# A nanobody against a Corynebacterium DUF2218 domain-containing protein

Target sequence: MIVTSTARVSIDRPSRYAKQLTSHLGEKLSTSWDPEAERGSVVLVGKGPDHEDQRFAFDGSATCDLVAGDGVLLLHIESPASLVERFENVIGGHLVGFARRDEMKIAFRRGDGSEGLSFESV

Starting nanobody sequence: EVQLVESGGGLVQPGGSLRLSCAASGFFIDFSIMSWVRQAPGKGLEWIGRIDDDDKTKYNPSLKSLVTISRDNSKNTLYLQMNSLRAEDTATYYCARFTYTNGGSYYWGQGTTVTVSS

Co-folded model of the target and the binder:
């Protein structure tokens, strides 16, 4: 079952953080960033539930679309329900970790209206 | 459900070696900052070291020559290799996961006990 989770992150320089996120995660995942369109994605592709590598032992994929604009970074996740919390943690945890001394708050909301994970820079 | 389960503890002679394991579930260990911490009986917590999501490690300077942190990402498992063990290394050993939820939080396992006895 595919579920959605969305966060609207109010920050200065949203494209800079999106570029940093996609560059960092691109070492392990399939990512893209288009600086002119200010859009990108992070994709975790499953290799089947019997795969020995637990990180990829699921069917389908989990994706996070990134859209930057006017002081805002939009994060939109589509994920198998079993992975959505873990993927929120990958996306949100890394993004706030980059903030260093900038204030950043991320609050994911699921498509069914329930709360996802929330993150706050330290 | 997030779980951390430590194992590999037990009785060991001074001078011996042990490798402790921490099996993780509910999150991806290689996208996380993972730490080892120990608590000797009647003492406070002592930080051993950590491994970041980019595989960089940092160790307590007093323990650096005696310990190595590693992980097996495909098994979602963190390891602590300890060498040249002494009675002072008797402790309960915990793995810990750091998250930025609530401005920074640690998740702890239940621990595994190492006893170094002559």
């Amino acid at each position: 079952m595919i579920v959605t989770s969305t966060a609207r992150v109010s920050i200065d320089r949203p494209s800079r953080y999106a570029k940093q996120l996609t560059s960092h995660l691109g070492e392990k995942l399939s990512t893209s960033w288009d600086p002119e369109a200010e859009r990108g994605s992070v994709v975790l592709v499953g290799k089947g539930p019997d795969h020995e590598d637990q990180r990829f032992a699921f069917d389908g994929s989990a994706t996070c679309d990134l859209v930057a604009g006017d002081g805002v970074l939009l994060l939109h996740i589509e994920s198998p329900a079993s992975l959505v919390e873990r993927f929120e943690n990958v996306i949100g945890g890394h993004l706030v970790g980059f903030a260093r001394r900038d204030e950043m708050k991320i609050a994911f909301r699921r498509g069914d209206g329930s709360e996802g994970l929330s993150f706050e820079s330290v | 459900e997030v779980q951390l389960v430590e194992s590999g503890g037990g009785l060991v002679q001074p001078g011996g070696s042990l490798r402790l394991s921490c099996a993780a579930s509910g999150f991806f260990i290689d996208f996380s900052i993972m730490s080892w911490v120990r608590q000797a009986p009647g003492k406070g917590l002592e930080w051993i070291g950590r491994i970041d999501d980019d595989d960089k490690t940092k160790y307590n300077p007093s323990l650096k020559s005696l310990v190595t942190i590693s992980r097996d990402n495909s098994k979602n498992t963190l390891y602590l290799q300890m060498n040249s063990l002494r009675a002072e290394d008797t402790a309960t050993y915990y793995c810990a996961r750091f998250t930025y939820t609530n401005g920074g939080s640690y998740y702890w396992g239940q621990g595994t006990t190492v006893t170094v006895s002559s």

The site on this DUF2218 protein comprised helical residues around H24–K28 and E85–G97, the strand residue L44, a loop at E52–R55, and the C-terminal strand and tail, L117–V122. Every structure and outcome described here was computed, and none was measured. Numbering is sequential along each chain and follows no antibody scheme.

In the starting model, the binder's CDR1 placed F28 against target L44, R55, R86 and V90, and F31 among the helical residues. CDR2 reached target H24, K28 and H94, while CDR3 extended toward the C-terminal strand. The framework residues N73 and S74 met the target's E52–R55 loop.

## The C-terminal strand and the helical face

N102Y, in CDR3, was predicted to be tolerated, ranking about level with the starting design. The asparagine had only grazed target S118, whereas the tyrosine formed a backbone-to-backbone hydrogen bond with it. Such a bond does not directly use the side chain, and the ring brought no evident benefit. The mutation was not kept.

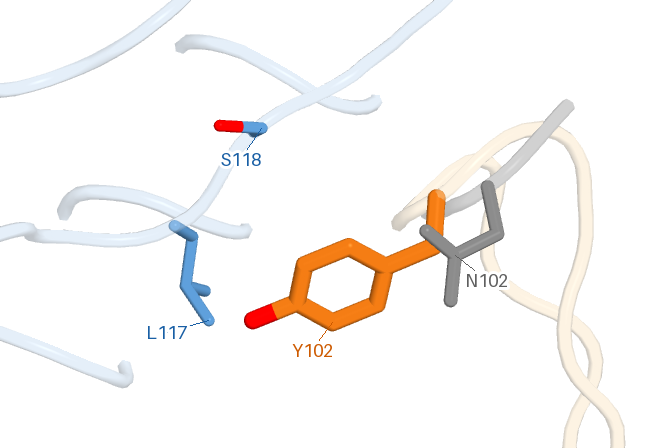
N102Y beside target L117 and S118, with the old side chain in gray, the new one in orange and the target residues in blue. Each close-up shows one of several predicted models, with close polar atoms joined by dashes; the text counts only contacts that most of the models share.

The CDR1 mutant F31I ranked lower than the starting design. The phenylalanine had rested against target L25, K28, L29, V90 and H94, and with isoleucine the binder could not be placed reliably. A smaller, β-branched side chain probably could not cover the surface reached by the flat ring. F31 stayed.

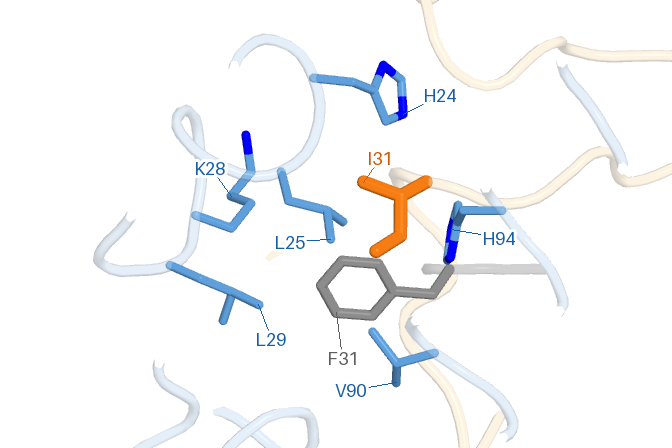
F31I among target H24, L25, K28, L29, V90 and H94.

At the next position, S32D was predicted to be advantageous. Serine had made no consistent contact, but aspartate formed a hydrogen bond with target N89. Its carboxylate reaches farther than a serine hydroxyl and is a good acceptor for an amide NH, which may explain the gain. This mutant became the current lead.

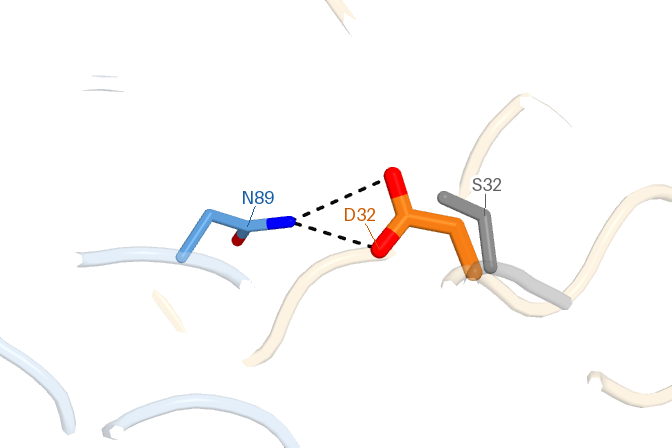
S32D next to target N89.

For T101K, in CDR3, the predicted effect was negative. Threonine had lain against target F119, and the lysine mutant gave no dependable model of the complex. A long, charged side chain was presumably a poor partner for that aromatic surface, and the current lead kept its threonine.

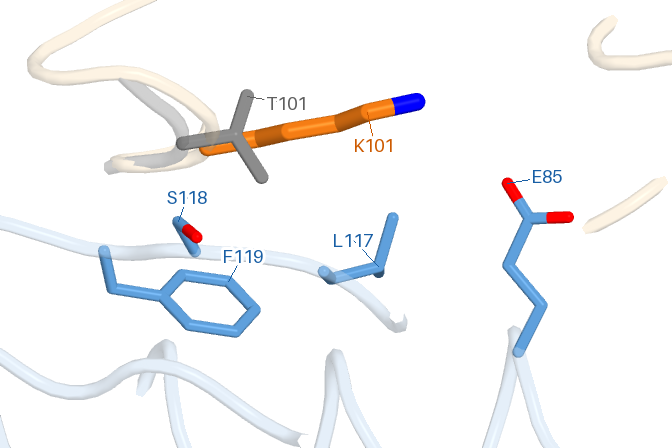
T101K with target E85, L117, S118 and F119.

F31L ranked far below the current lead and was discarded. No trustworthy arrangement replaced the ring's packing between the target helices. Leucine is hydrophobic and lacks isoleucine's β-branch, so the two results together suggested that the position needed the size and flat shape of phenylalanine, and that hydrophobicity alone was not enough.

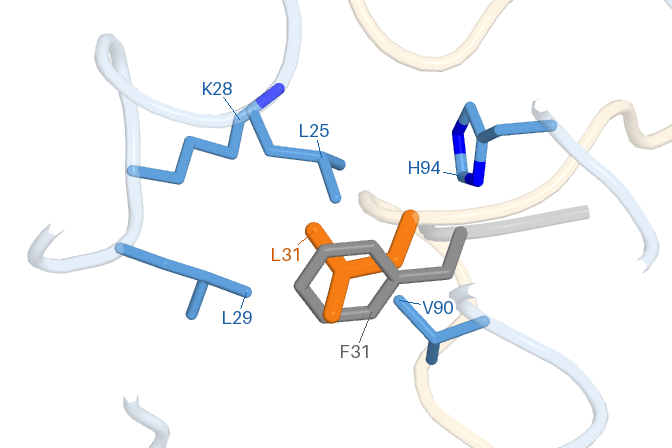
F31L among target L25, K28, L29, V90 and H94.

## CDR1 and the polar contacts around the helices

G26A/F28D/D32S/G103L was predicted to be severely damaging, and its binding geometry was uncertain. It put a carboxylate where binder F28 had packed against target L44, R55 and R86, and it removed the aspartate bonded to target N89. The glycines at 26 and 103 had only brushed target R86 and E120, respectively. Reversing S32D probably contributed, but the loss could not be divided among the mutations, and none was kept.

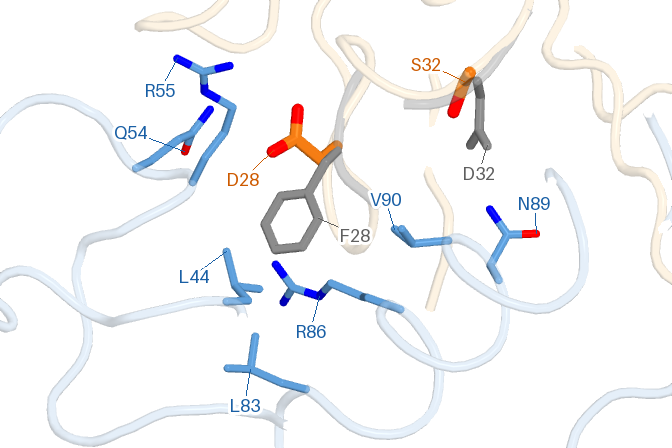
F28D and D32S laid onto the earlier design's pose, with target L44, R55, R86, N89 and V90 among the residues drawn.

D32T ranked lower than the current lead. The aspartate had hydrogen-bonded to target N89, whereas the threonine mutant had no well-defined position on the target. Like serine, threonine offers a neutral hydroxyl close to the backbone, and it seemed a poor substitute for the carboxylate. D32 was retained.

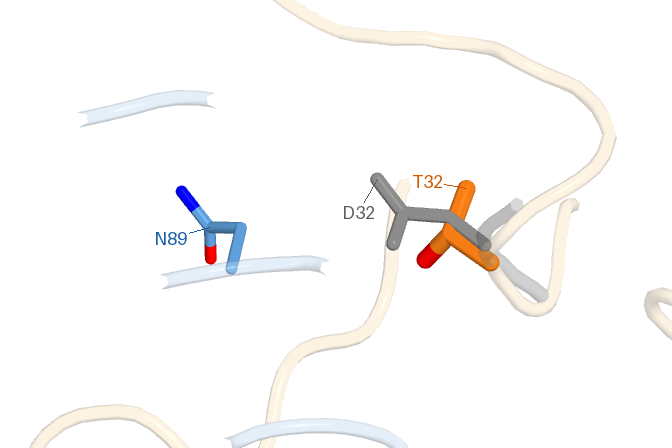
D32T next to target N89.

The predicted effect of G26D/F27L/D30L/D53G was negative, and the set was dropped. Binder G26 and F27 had made only marginal contact with target R86. Binder D30, however, had formed salt bridges with target K28 and R55, which leucine cannot do, and binder D53 had hydrogen-bonded to target H24 and H94. With no reliable model of the mutant complex, this result alone did not show which change mattered.

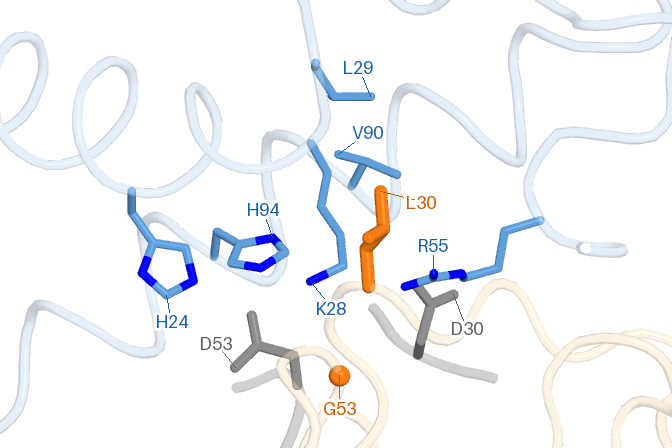
Binder mutations D30L and D53G with target H24, K28, L29, R55, V90 and H94.

On its own, the binder's D53G was predicted to be tolerated, with about the same rank, and it was not adopted. Glycine kept the backbone hydrogen bond to target K28 but gave up those to the histidines. Elsewhere, binder G26 gained a backbone hydrogen bond to target R86, binder F31 lost its packing against target L25, and binder D54 came near the like-charged target E27. The histidine bonds thus appeared dispensable, and the preceding loss more likely arose from the other mutations or their combination, with D30L a plausible cause.

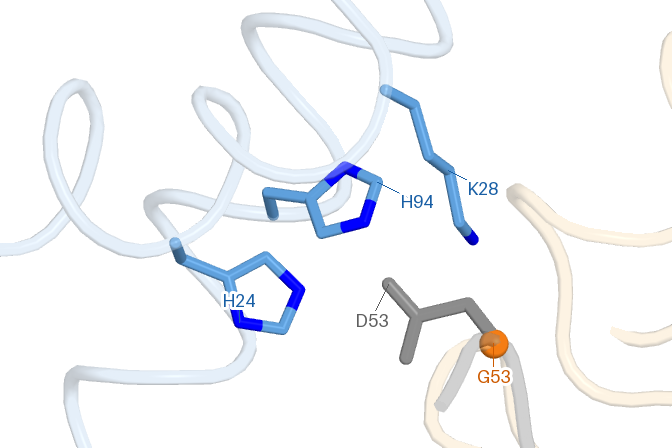
The binder's D53G facing target H24, K28 and H94.

G26N/F28V/D53S/T101N ranked much lower and was not carried forward. Valine offered far less surface than phenylalanine to target L44, R55 and R86, and asparagine replaced the threonine on target F119 with a more polar group. The other mutations affected the light contact with target R86 and the bonds to target H24 and H94. Lost nonpolar packing was a reasonable explanation, although the complex was too uncertain to confirm it.

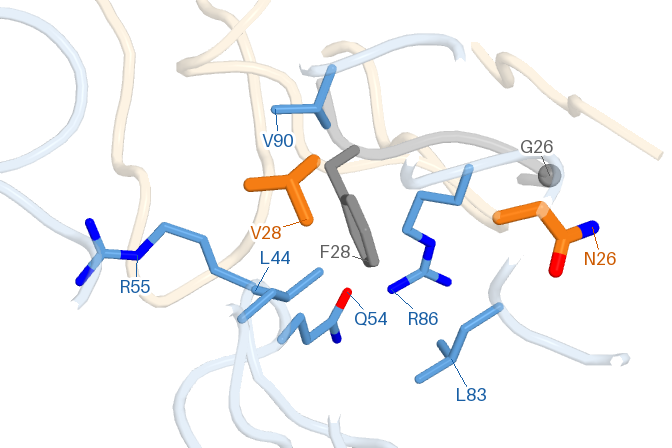
F28V and G26N with target L44, Q54, R55, L83, R86 and V90.

## CDR3 and the CDR1 rim

R97L, at the base of CDR3, was predicted to be strongly damaging. The arginine had hydrogen-bonded to target N89 in the starting design but scarcely reached it in the current lead, and the leucine mutant could not be placed with confidence. So slight a contact did not explain the loss. R97, which was kept, may have supported the conformation of the loop.

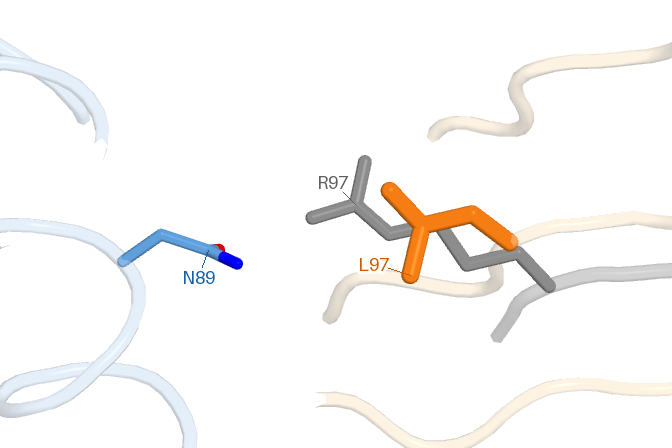
R97L near target N89.

The double mutant F27D/T101M ranked below the current lead and was set aside. Binder F27 had just touched target R86, and binder T101 had packed against target F119. Aspartate could in principle pair with the arginine, and methionine with the ring, but no convincing complex emerged. Either altered CDR1 structure or excess length at 101 might have been responsible.

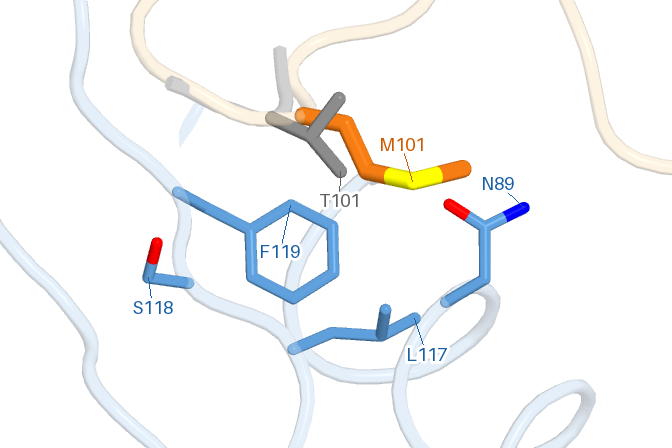
T101M with target N89, L117, S118 and F119.

G26F/F28D/D53E/Y100Q had a large negative predicted effect, leaving the current lead unchanged. Binder Y100 had lain over target G93, V96 and G97 while its backbone bonded to that of target E120. Helical glycines leave a shallow surface that suits a flat ring. This mutant lost that ring and the one at 28, added bulk at 26 and lengthened the acid at 53. Its placement was unresolved, and no single mutation could be blamed.

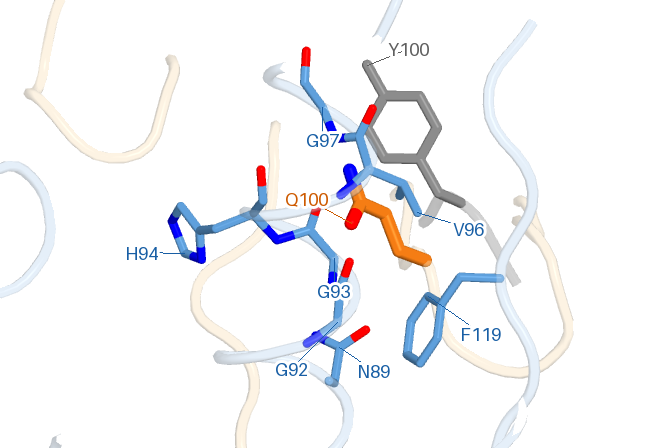
Y100Q laid onto the earlier design's pose, with target G93, V96, G97 and F119 among the residues drawn.

## The surface from target L44 to N89

F28W ranked far higher and became the current lead. Tryptophan preserved the packing against target L44, R55 and R86 and extended it to L83 and V90. The binder's framework residues N73 and N76 also gained hydrogen bonds to target Q54, although binder Y100 lost its backbone bond to target E120. The larger indole probably filled more of a recess lined by aliphatic residues and the nonpolar stems of arginines. This reading agreed with the losses in the combinations containing F28D or F28V.

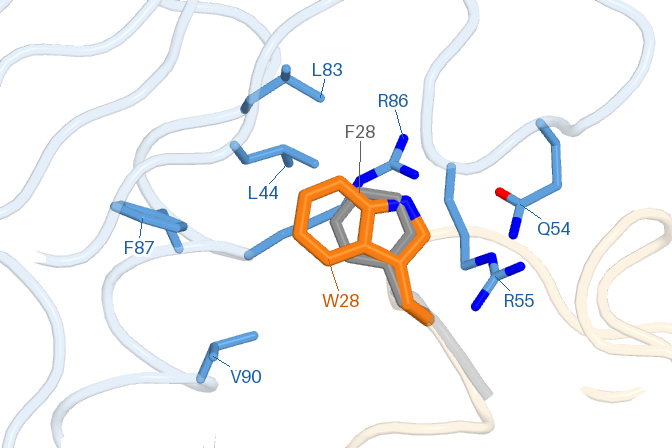
F28W among target L44, Q54, R55, L83, R86, F87 and V90.

G26F/D32E/R97H/G103L was predicted to be highly damaging and was rejected. It altered both binder D32, which bonded to target N89, and binder R97, which lay at the edge of contact with it. It also put bulky groups in place of glycines that skimmed target R86, E120 and V122. No credible bound structure resulted, so disturbed polar geometry and crowding both remained possible causes.

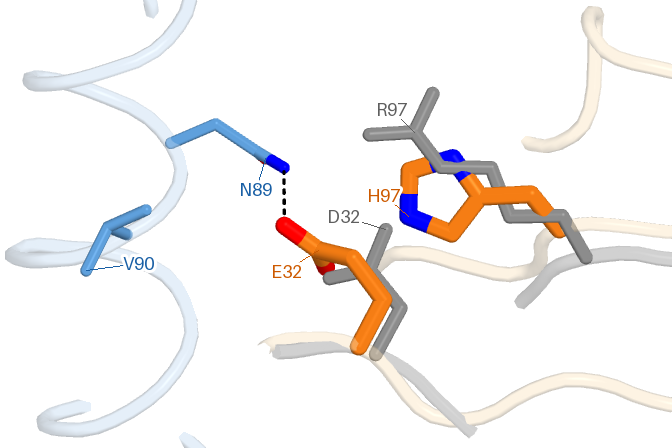
D32E and R97H beside target N89 and V90.

## The C-terminal segment and the CDR2 edge

The predicted effect of T101V/G104P was strongly positive, and both mutations joined the current lead. Valine packed against target L117 and F119 as threonine had, with a methyl in place of the hydroxyl. Proline met target S121 and V122, where glycine had made no lasting contact. Binder F31 gained a backbone hydrogen bond to target H94, and binder R97 again bonded to target N89. Binder Y100 recovered its backbone bond to target E120 while losing its packing against V122. A better nonpolar match and a stiffer CDR3 could both have helped, but neither mutation was tested alone.

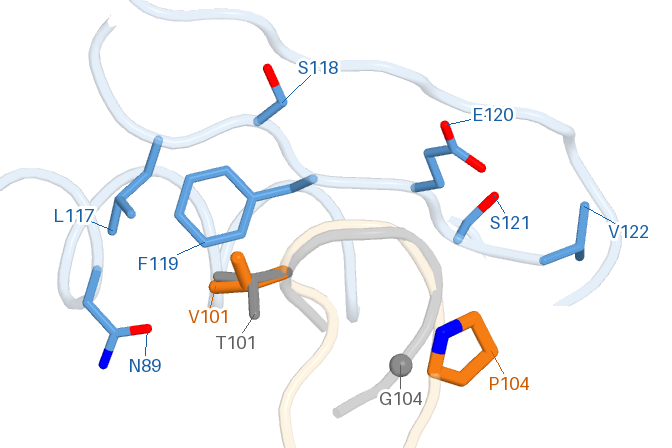
T101V and G104P with target N89 and the segment L117–V122.

D54S/T57I/N102K/S105H ranked higher and was taken as the current lead. Binder S54 lightly touched target H24 and E27, where aspartate had made no steady contact. Binder K102 kept the backbone bond to target S118 that asparagine had by then formed, and positions 57 and 105 had no regular contact before or after. These contacts did not account for the gain, although removing a negative charge near target E27 may have played a part.

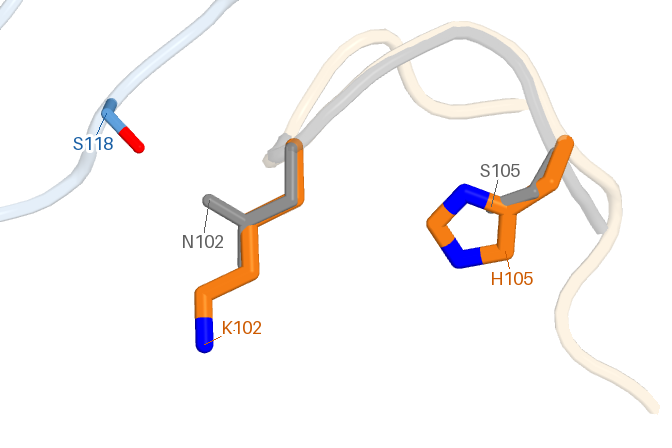
N102K and S105H with target S118.

S54Q left the rank essentially unchanged. Glutamine packed against target H24, whereas serine had only glanced off H24 and E27. The added contact brought no predicted advantage, and S54 remained.

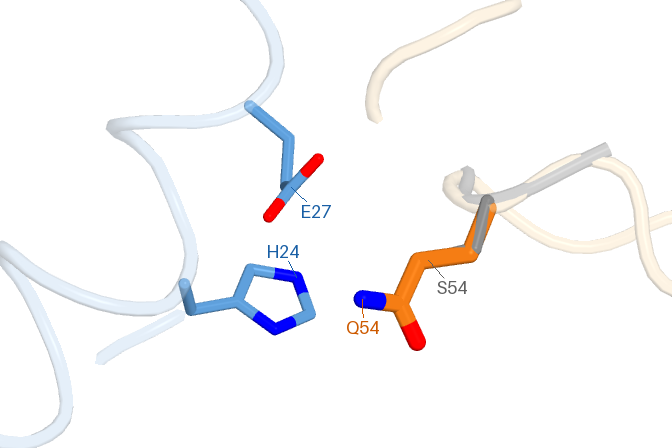
The binder's S54Q beside target H24 and E27.

## The interface as a whole

The best design carried F28W/S32D/D54S/T57I/T101V/N102K/G104P/S105H. It ranked far above the starting nanobody, and its interface was predicted with confidence.

Final sequence: EVQLVESGGGLVQPGGSLRLSCAASGFWIDFDIMSWVRQAPGKGLEWIGRIDDSDKIKYNPSLKSLVTISRDNSKNTLYLQMNSLRAEDTATYYCARFTYVKGPHYYWGQGTTVTVSS

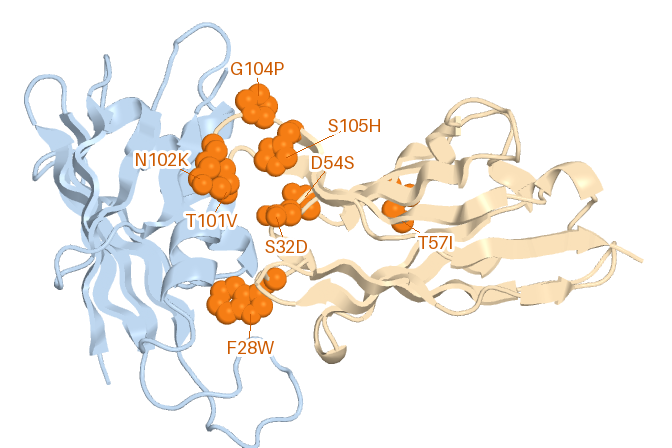
The final complex, with the target in pale blue, the binder in pale orange and the side chains that differ from the start as orange spheres.

The predictions favored an interface built around aromatic residues in CDR1. Tryptophan at binder position 28 filled the region bounded by target L44, R55, L83, R86, F87 and V90, and phenylalanine at 31 sat between the helices. Beside them, aspartate at 32 and arginine at 97 hydrogen-bonded to target N89. Binder D30 paired with target K28 and R55, and binder Y100 covered target V96 and G97, although these two positions were changed only in combinations. Along the target's C-terminal segment, the models preferred valine at 101 together with proline at 104, supported by backbone hydrogen bonds from positions 100 and 102.

Binder positions 53, 54 and 102 accepted the single substitutions tried. The changes to avoid, on these predictions, were aliphatic replacements for F31, short hydroxyl side chains at 32, leucine at 97 and lysine at 101. Combinations that shrank residue 28, removed the charge at 30 or removed the ring at 100 were also disfavored.